# Minibinder design review: a phosphohistidine phosphatase site

A site lined with arginines and histidines poses an awkward chemical problem: a binder must cover polar groups that water already serves well. On this target, a phosphohistidine phosphatase from Alphaproteobacteria, those groups are interspersed with acidic side chains and prolines, so the character of the surface changes over short distances.

Target sequence: MLTDLILFRHGKAVRPHEARDDFSRGLTPRGRLQAAAQASRLKEAGCDLQLALVSTALRAAETWDACRPVFPDAQVHLSRPLYLAAPSIYLNAAKTAKASRVMIIAHDPGLHELARSLMKGDTGQDRGQTSLREHLPTSGVAWFCADPEASSGFKLKQFWAPEPVSA

Starting minibinder, 78 residues: SNEYILYYRLSSGIKVKIPEKDLPYLRKLAREYSKYALEGNKAEKQKKEEALAAYFRKKGLNLTEKDIEEVVDELLNQ

The predicted pose of the binder on its target:
């Protein structure tokens, strides 16, 4: 039974002409640092991650590489169908996984659309819903918990945008 | 219905909002800006920077070159 769903937009990637194609665009040094910091925030907040479902795009795989030291016991599945996927693809992948606490590392706009869908009807105290509804940045992290009383079945627990990384 | 809007805050504090209908145009400008920057073509890079700046100026936003760099990054980072 899925209890925790973490939506993690990949870190900042190099620009298109700095790579052979879109699929092979890796992270900038800033993108890697921001992703690692966001993983640490998750761990410090009590995230006990079981499984990362990761797009096979290099920028997503490298985002997991930055997160992996923080979650040494988590399993990872690199999945081509998650590359630039629709929101329903992300949600279905998490729901059919054999894990309760799942992270998805993938792309805009599908992850952001999923996040907005999961927050539909959430009128409680603002836990980051206002900011997340507007934007899910690269290295942005949205942590949802299962809630059978929520219309979507989930409620936002935490949202973190990355902090600036000094030059 | 919910039209997708690219919406984020620049490090300067300025909030950027781009309707879905404008994304193809701005992404084309961002790709060209990035290409000319990499090639060292300062004249063409400047033309693309000004086109991006003009778009936002029509929305009441006066973006610096650093702001434009951040916009380009977001437009190209799906």
């Amino acid at each position: 039974m899925l209890t925790d769903l973490i939506l993690f937009r990949h870190g900042k990637a190099v620009r298109p002409h700095e790579a052979r194609d879109d699929f092979s665009r890796g992270l900038t040094p800033r993108g890697r640092l921001q992703a690692a910091a966001q993983a640490s925030r998750l761990k410090e907040a009590g995230c006990d991650l079981q499984l990362a479902l990761v797009s096979t795009a290099l920028r997503a795989a490298e985002t997991w590489d930055a997160c992996r030291p923080v979650f040494p016991d988590a399993q990872v599945h690199l999945s081509r169908p998650l590359y630039l996927a629709a929101p329903s693809i992300y949600l279905n992948a998490a729901k059919t996984a054999k894990a309760s606490r799942v992270m998805i590392i993938a792309h805009d706009p599908g992850l952001h659309e999923l996040a907005r869908s999961l927050m539909k009807g959430d009128t409680g105290q603002d836990r980051g819903q206002t900011s997340l509804r507007e934007h899910l940045p690269t290295s942005g992290v949205a942590w949802f918990c299962a809630d059978p009383e929520a219309s979507s079945g989930f409620k936002l627990k935490q949202f973190w945008a990355p902090e600036p990384v000094s030059a | 219905s919910n039209e997708y809007i690219l919406y984020y805050r620049l490090s300067s504090g300025i909030k950027v909002k781009i309707p879905e209908k404008d994304l193809p145009y701005l992404r084309k400008l961002a790709r060209e800006y990035s290409k000319y920057a990499l090639e060292g073509n300062k004249a063409e890079k400047q033309k693309k920077e000004e086109a991006l700046a003009a778009y936002f100026r029509k929305k009441g936003l006066n973006l610096t070159e650093k702001d434009i760099e951040e916009v380009v990054d977001e437009l190209l980072n799906q």

All structures were generated by modelling, and every effect on binding was predicted from them rather than measured. Each candidate was made from the current lead, initially the starting design, and compared with it.

## L76E

Logged L76E. Predicted affinity for the target: worsened. In the binder's third helix, Leu76 had rested against target Pro16 while its backbone hydrogen-bonded to target Arg25. Glutamate may have been a poorer partner for the nonpolar proline ring, but the candidate gave no reliable bound structure in which to check this. The starting design remained the current lead.

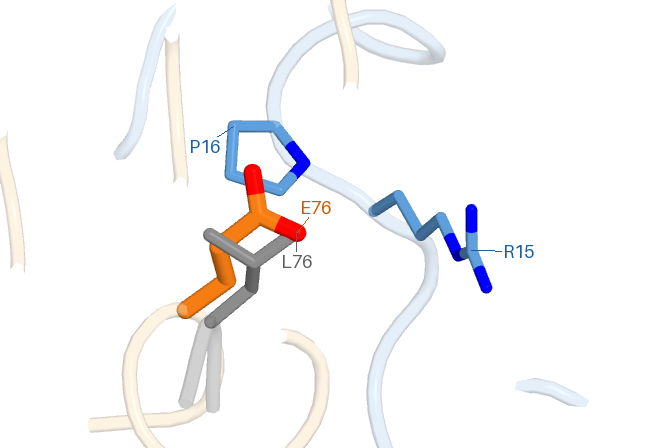
L76E beside target Arg15 and Pro16, with the old side chain in gray, the new one in orange and target residues in blue. Dashes in these pictures mark polar contacts in a single prediction; only those that persist from model to model count as bonds in the text.

## Y8I

The Y8I entry was predicted to be favorable for binding. Tyr8, in the binder's first strand, had packed against target His135, whereas isoleucine only grazed that residue and target Glu134. Nearby, binder Tyr7 exchanged its backbone hydrogen bond to His135 for a hydrogen bond to target Arg116, and binder Arg9 and Glu74 settled against His135. The smaller side chain may have helped by making room for its neighbours. Y8I was carried forward.

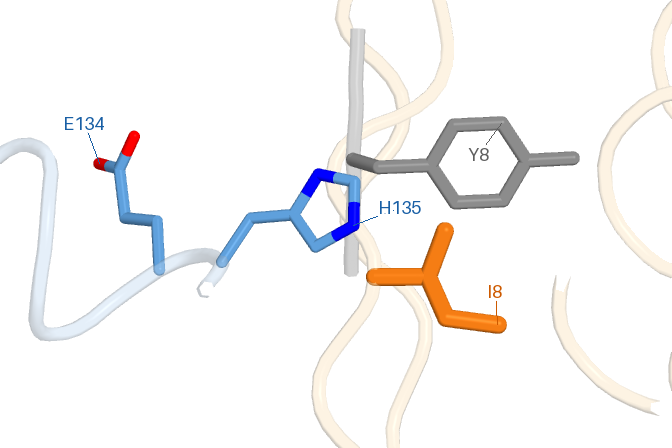
Y8I with target Glu134 and His135.

## N77T

The N77T variant showed greatly reduced predicted binding. Asn77, in the third helix, had hydrogen-bonded to the backbone of target Ala13 and lain against target Thr138, while its own backbone bonded to target Arg9 and His10. The candidate could not be placed with confidence. Threonine is shorter and branches close to the main chain, so it probably could not reproduce the amide's reach or geometry. Asn77 stayed.

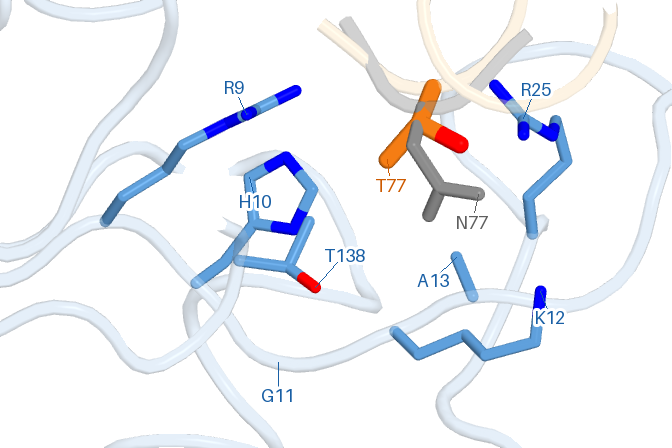
N77T among target Arg9, His10, Ala13, Thr138 and nearby residues.

## S34W

Logged S34W. Modelled affinity for the target: much worse. Ser34, in the first helix, had made a hydrogen bond to target Arg15. No dependable complex emerged with tryptophan, whose large indole ring may not have fitted where a small hydroxyl had sat. The substitution was dropped.

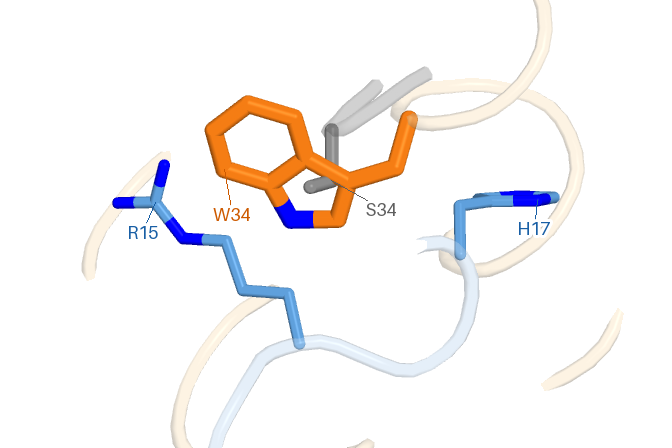
S34W near target Arg15 and His17.

## D73E

The computed effect of the D73E entry was strongly unfavorable for binding. From the third helix, Asp73 had formed salt bridges with target Lys12 and Arg15; with glutamate, the binder's placement became uncertain. Because the charge was unchanged, the likely problem was the extra methylene, which would reposition the carboxylate and add flexibility. The current lead kept Asp73.

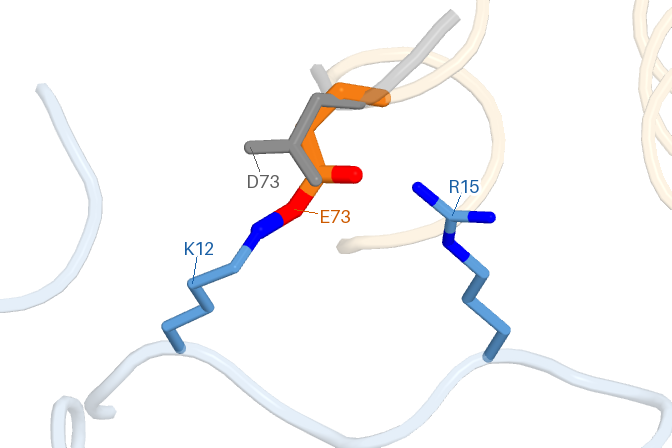
D73E with target Lys12 and Arg15.

## K15M

The K15M variant showed reduced binding in the prediction. Lys15, in the second strand, had both packed against target Glu134 and formed a salt bridge with it. Methionine preserved only the packing, which suggested that the charge mattered. Binder Tyr7 also shifted from target His112 and Arg116 back to Glu134 and His135. Binder Glu74 lost its hydrogen bond to His135, while binder Glu69 gained a backbone hydrogen bond to target Arg15. Lys15 was retained.

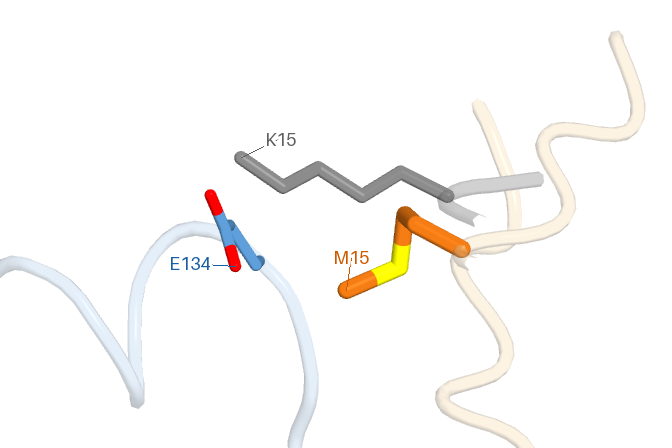
K15M next to target Glu134.

## Y7D

Logged Y7D. Expected affinity for the target: sharply worsened. In the current lead, this first-strand tyrosine had lain against target His112 and Arg116 and hydrogen-bonded to the arginine. Aspartate could in principle pair with arginine, yet no credible binding mode was found. The short acid probably could not replace the ring's reach and broad surface, and Tyr7 stayed.

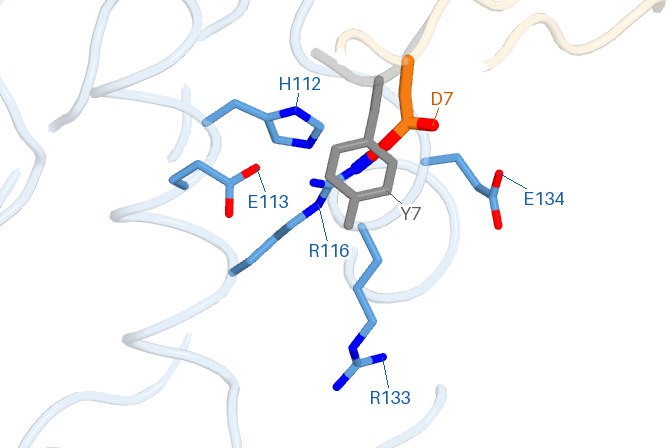
Y7D amid target His112, Glu113, Arg116, Arg133 and Glu134.

## L76Q

The L76Q entry was modelled as unfavorable for binding. Like leucine, glutamine touched target Pro16 and kept the backbone hydrogen bond to target Arg25, so the contacts did not explain the difference. A polar amide may simply have gained less than leucine from covering proline. The current lead was unchanged.

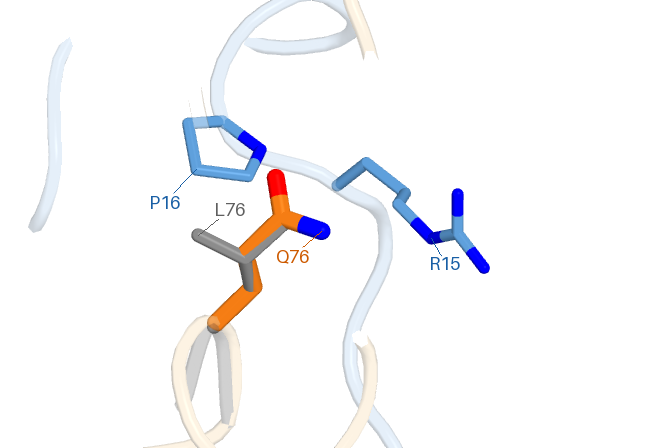
L76Q alongside target Arg15 and Pro16.

## I8F

The I8F variant showed reduced predicted binding. Phenylalanine restored the packing on target His135 that isoleucine had largely given up, and binder Tyr7 left target His112 and Arg116 for Glu134. New contacts from binder Ser34 and Glu69 to target Arg15 apparently did not compensate. Both aromatic residues tried at position 8 thus trailed isoleucine, possibly because a ring there steered Tyr7 away from Arg116. Ile8 was kept.

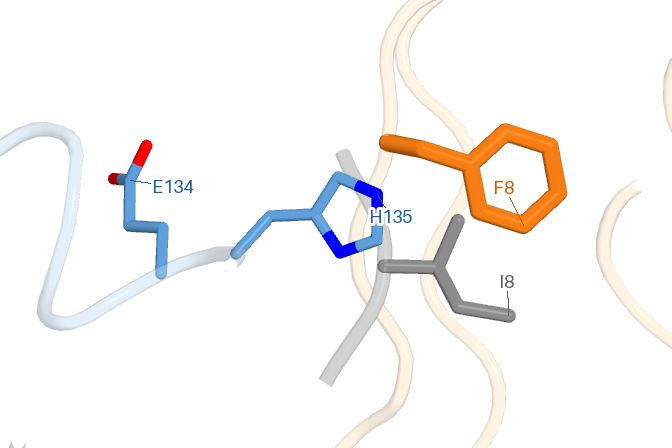
I8F beside target Glu134 and His135.

## Q78I

Logged Q78I. Predicted affinity for the target: greatly improved. Gln78, the binder's C-terminal residue, had packed against target Leu84 and made backbone hydrogen bonds to target His10, Arg59 and His107. Isoleucine kept only the bonds to His10 and Arg59, so the local contacts did not account for the gain.

Elsewhere, binder Tyr4 met target Ala86, binder Leu23 met target Pro109, and binder Arg27 formed a salt bridge with target Asp22, although binder Asp73 lost its bridge to target Arg15. The benefit may have come from a broader reseating of the binder. This candidate became the current lead.

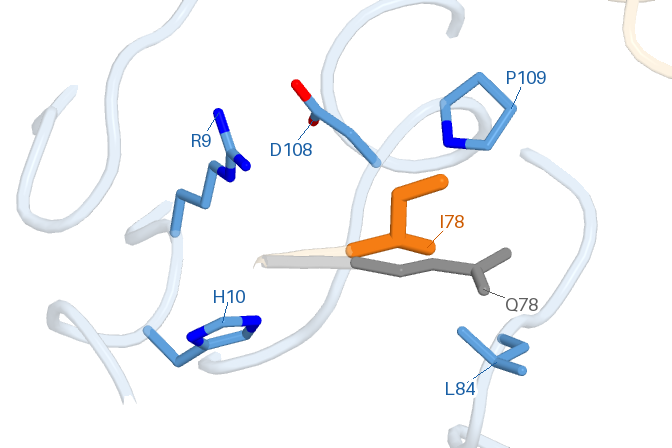
Q78I with target Arg9, His10, Leu84, Asp108 and Pro109.

## R31N and L76E

The entry combining R31N and L76E was computed to be favorable for binding. Asn31 in the first helix and Glu76 in the third both touched target Pro16, as their predecessors had, and the backbone bond from position 76 to target Arg25 persisted. Binder Arg9 lost its hydrogen bonding to target Ser131.

These contacts offered no clear reason for the improvement. L76E alone had been unfavorable in the starting design, but the background had since changed and R31N was never tried alone, so neither substitution could be given the credit. Both were carried forward.

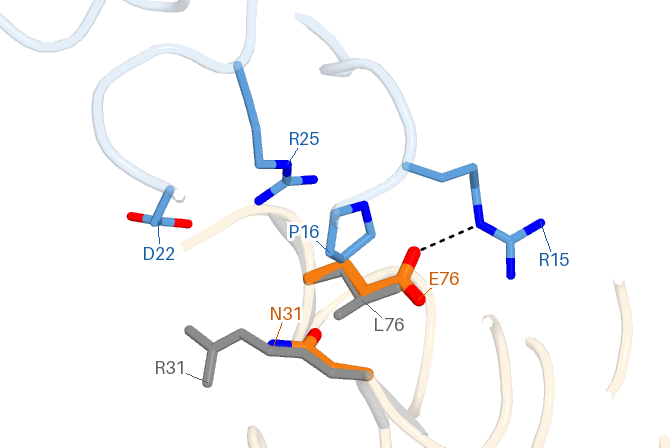
R31N and L76E near target Arg15, Pro16, Asp22 and Arg25.

## L23F and E76R

The variant with L23F and E76R showed far weaker modelled binding. Leu23, in the first helix, had rested on target Pro109, and binder Glu76 on target Pro16. The candidate had no trustworthy bound arrangement. Phenylalanine might have crowded Pro109, or arginine might have been repelled by target Arg15 and Arg25, but the effects could not be separated. Neither substitution was kept.

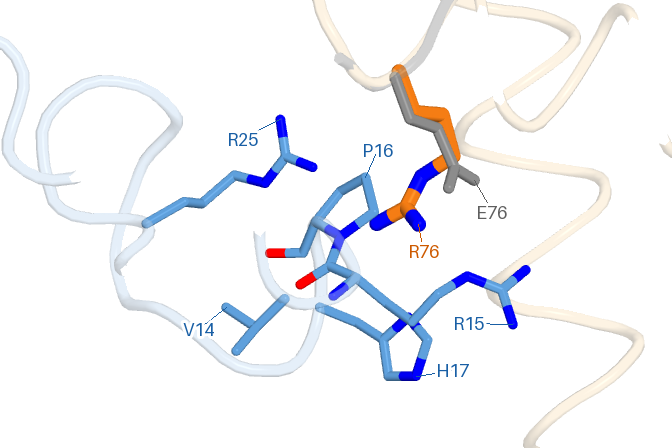
E76R, laid onto the earlier design's pose, with target Arg15, Pro16, His17 and Arg25.

## R9N and S34Q

Logged R9N with S34Q. Computed affinity for the target: much worse. Binder Arg9, in the first strand, had formed a salt bridge with target Glu134 and leaned on target His135, while binder Ser34 by then only brushed target Arg15 and His17. The modelling did not settle on a complex. Loss of the charge pair was a plausible cause, as was added bulk at position 34. The pair was set aside.

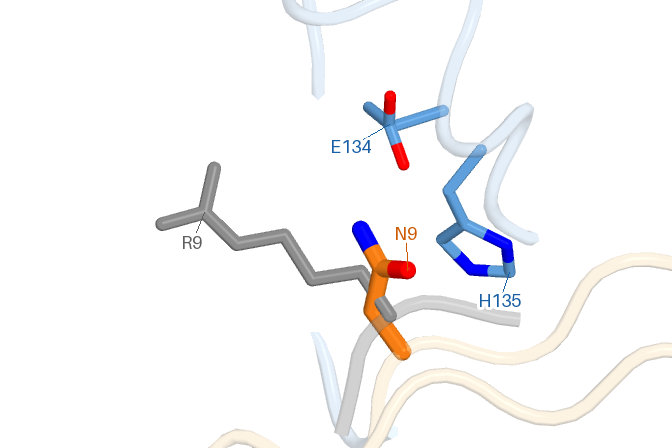
R9N with target Glu134 and His135.

## L38K

The L38K entry was predicted to be roughly neutral for binding. Leu38, in the first helix, had lain against target His17, and lysine did the same, presumably using its hydrocarbon stem in place of leucine's side chain. With no clear advantage to the change, the current lead kept Leu38.

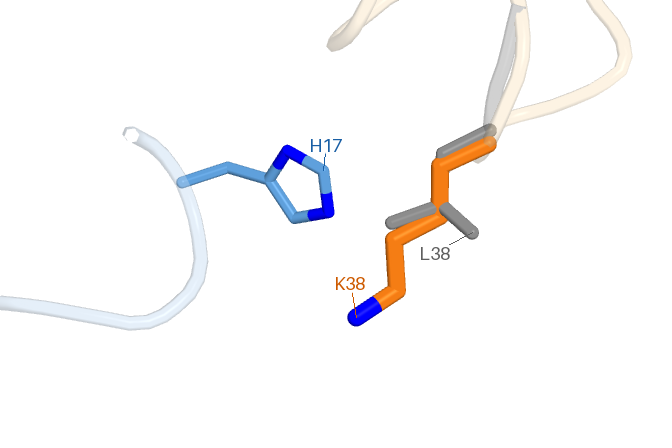
L38K next to target His17.

## E74W

The E74W variant showed severely reduced binding in the prediction. Glu74, in the third helix, had made a salt bridge with target Arg9 and a hydrogen bond to target His135. With tryptophan, the binder could not be positioned reliably, probably because a bulky neutral ring had replaced a charged link in a polar pocket. Glu74 stayed.

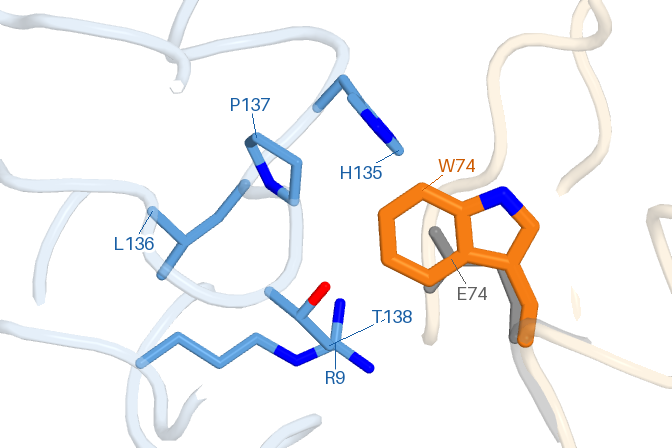
E74W among target Arg9, His135, Leu136, Pro137 and Thr138.

## The resulting design and what the target favored

The best design overall carried Y8I, R31N, L76E and Q78I. It was predicted to bind far better than the starting design, and its interface was modelled with confidence.

Final sequence: SNEYILYIRLSSGIKVKIPEKDLPYLRKLANEYSKYALEGNKAEKQKKEEALAAYFRKKGLNLTEKDIEEVVDELENI

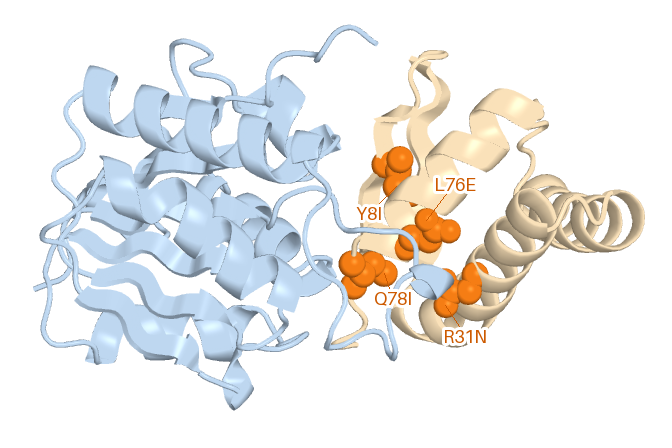
The whole final complex, with the target in pale blue, the binder in pale orange and side chains that differ from the start as orange spheres.

The predictions favored closely fitted polar side chains along the binder's third helix: a short acid at 73 for target Lys12, glutamate at 74 for target Arg9 and His135, and asparagine at 77 for the backbone of target Ala13. Isoleucine was strongly preferred to glutamine at 78, though the reason remained unclear.

On the strands, they favored tyrosine at 7 against target His112 and Arg116, with isoleucine rather than an aromatic ring at 8. Lysine at 15 and arginine at 9 supplied positive charge for target Glu134, although only the lysine was tested alone. In the first helix, Leu23 covered target Pro109, Arg27 paired with target Asp22, and position 38 accepted leucine or lysine against target His17. Preferences beside target Pro16 depended on context: leucine at 76 beat single polar substitutions, yet Asn31 and Glu76 were favored together.

The changes to avoid, on these predictions, were lengthening Asp73, swapping Asn77 for threonine, trading Tyr7 for a small acid, removing the charge at 15 and placing tryptophan at 34 or 74. Complementary charge alone did not appear sufficient at this site, where side-chain length and shape also counted.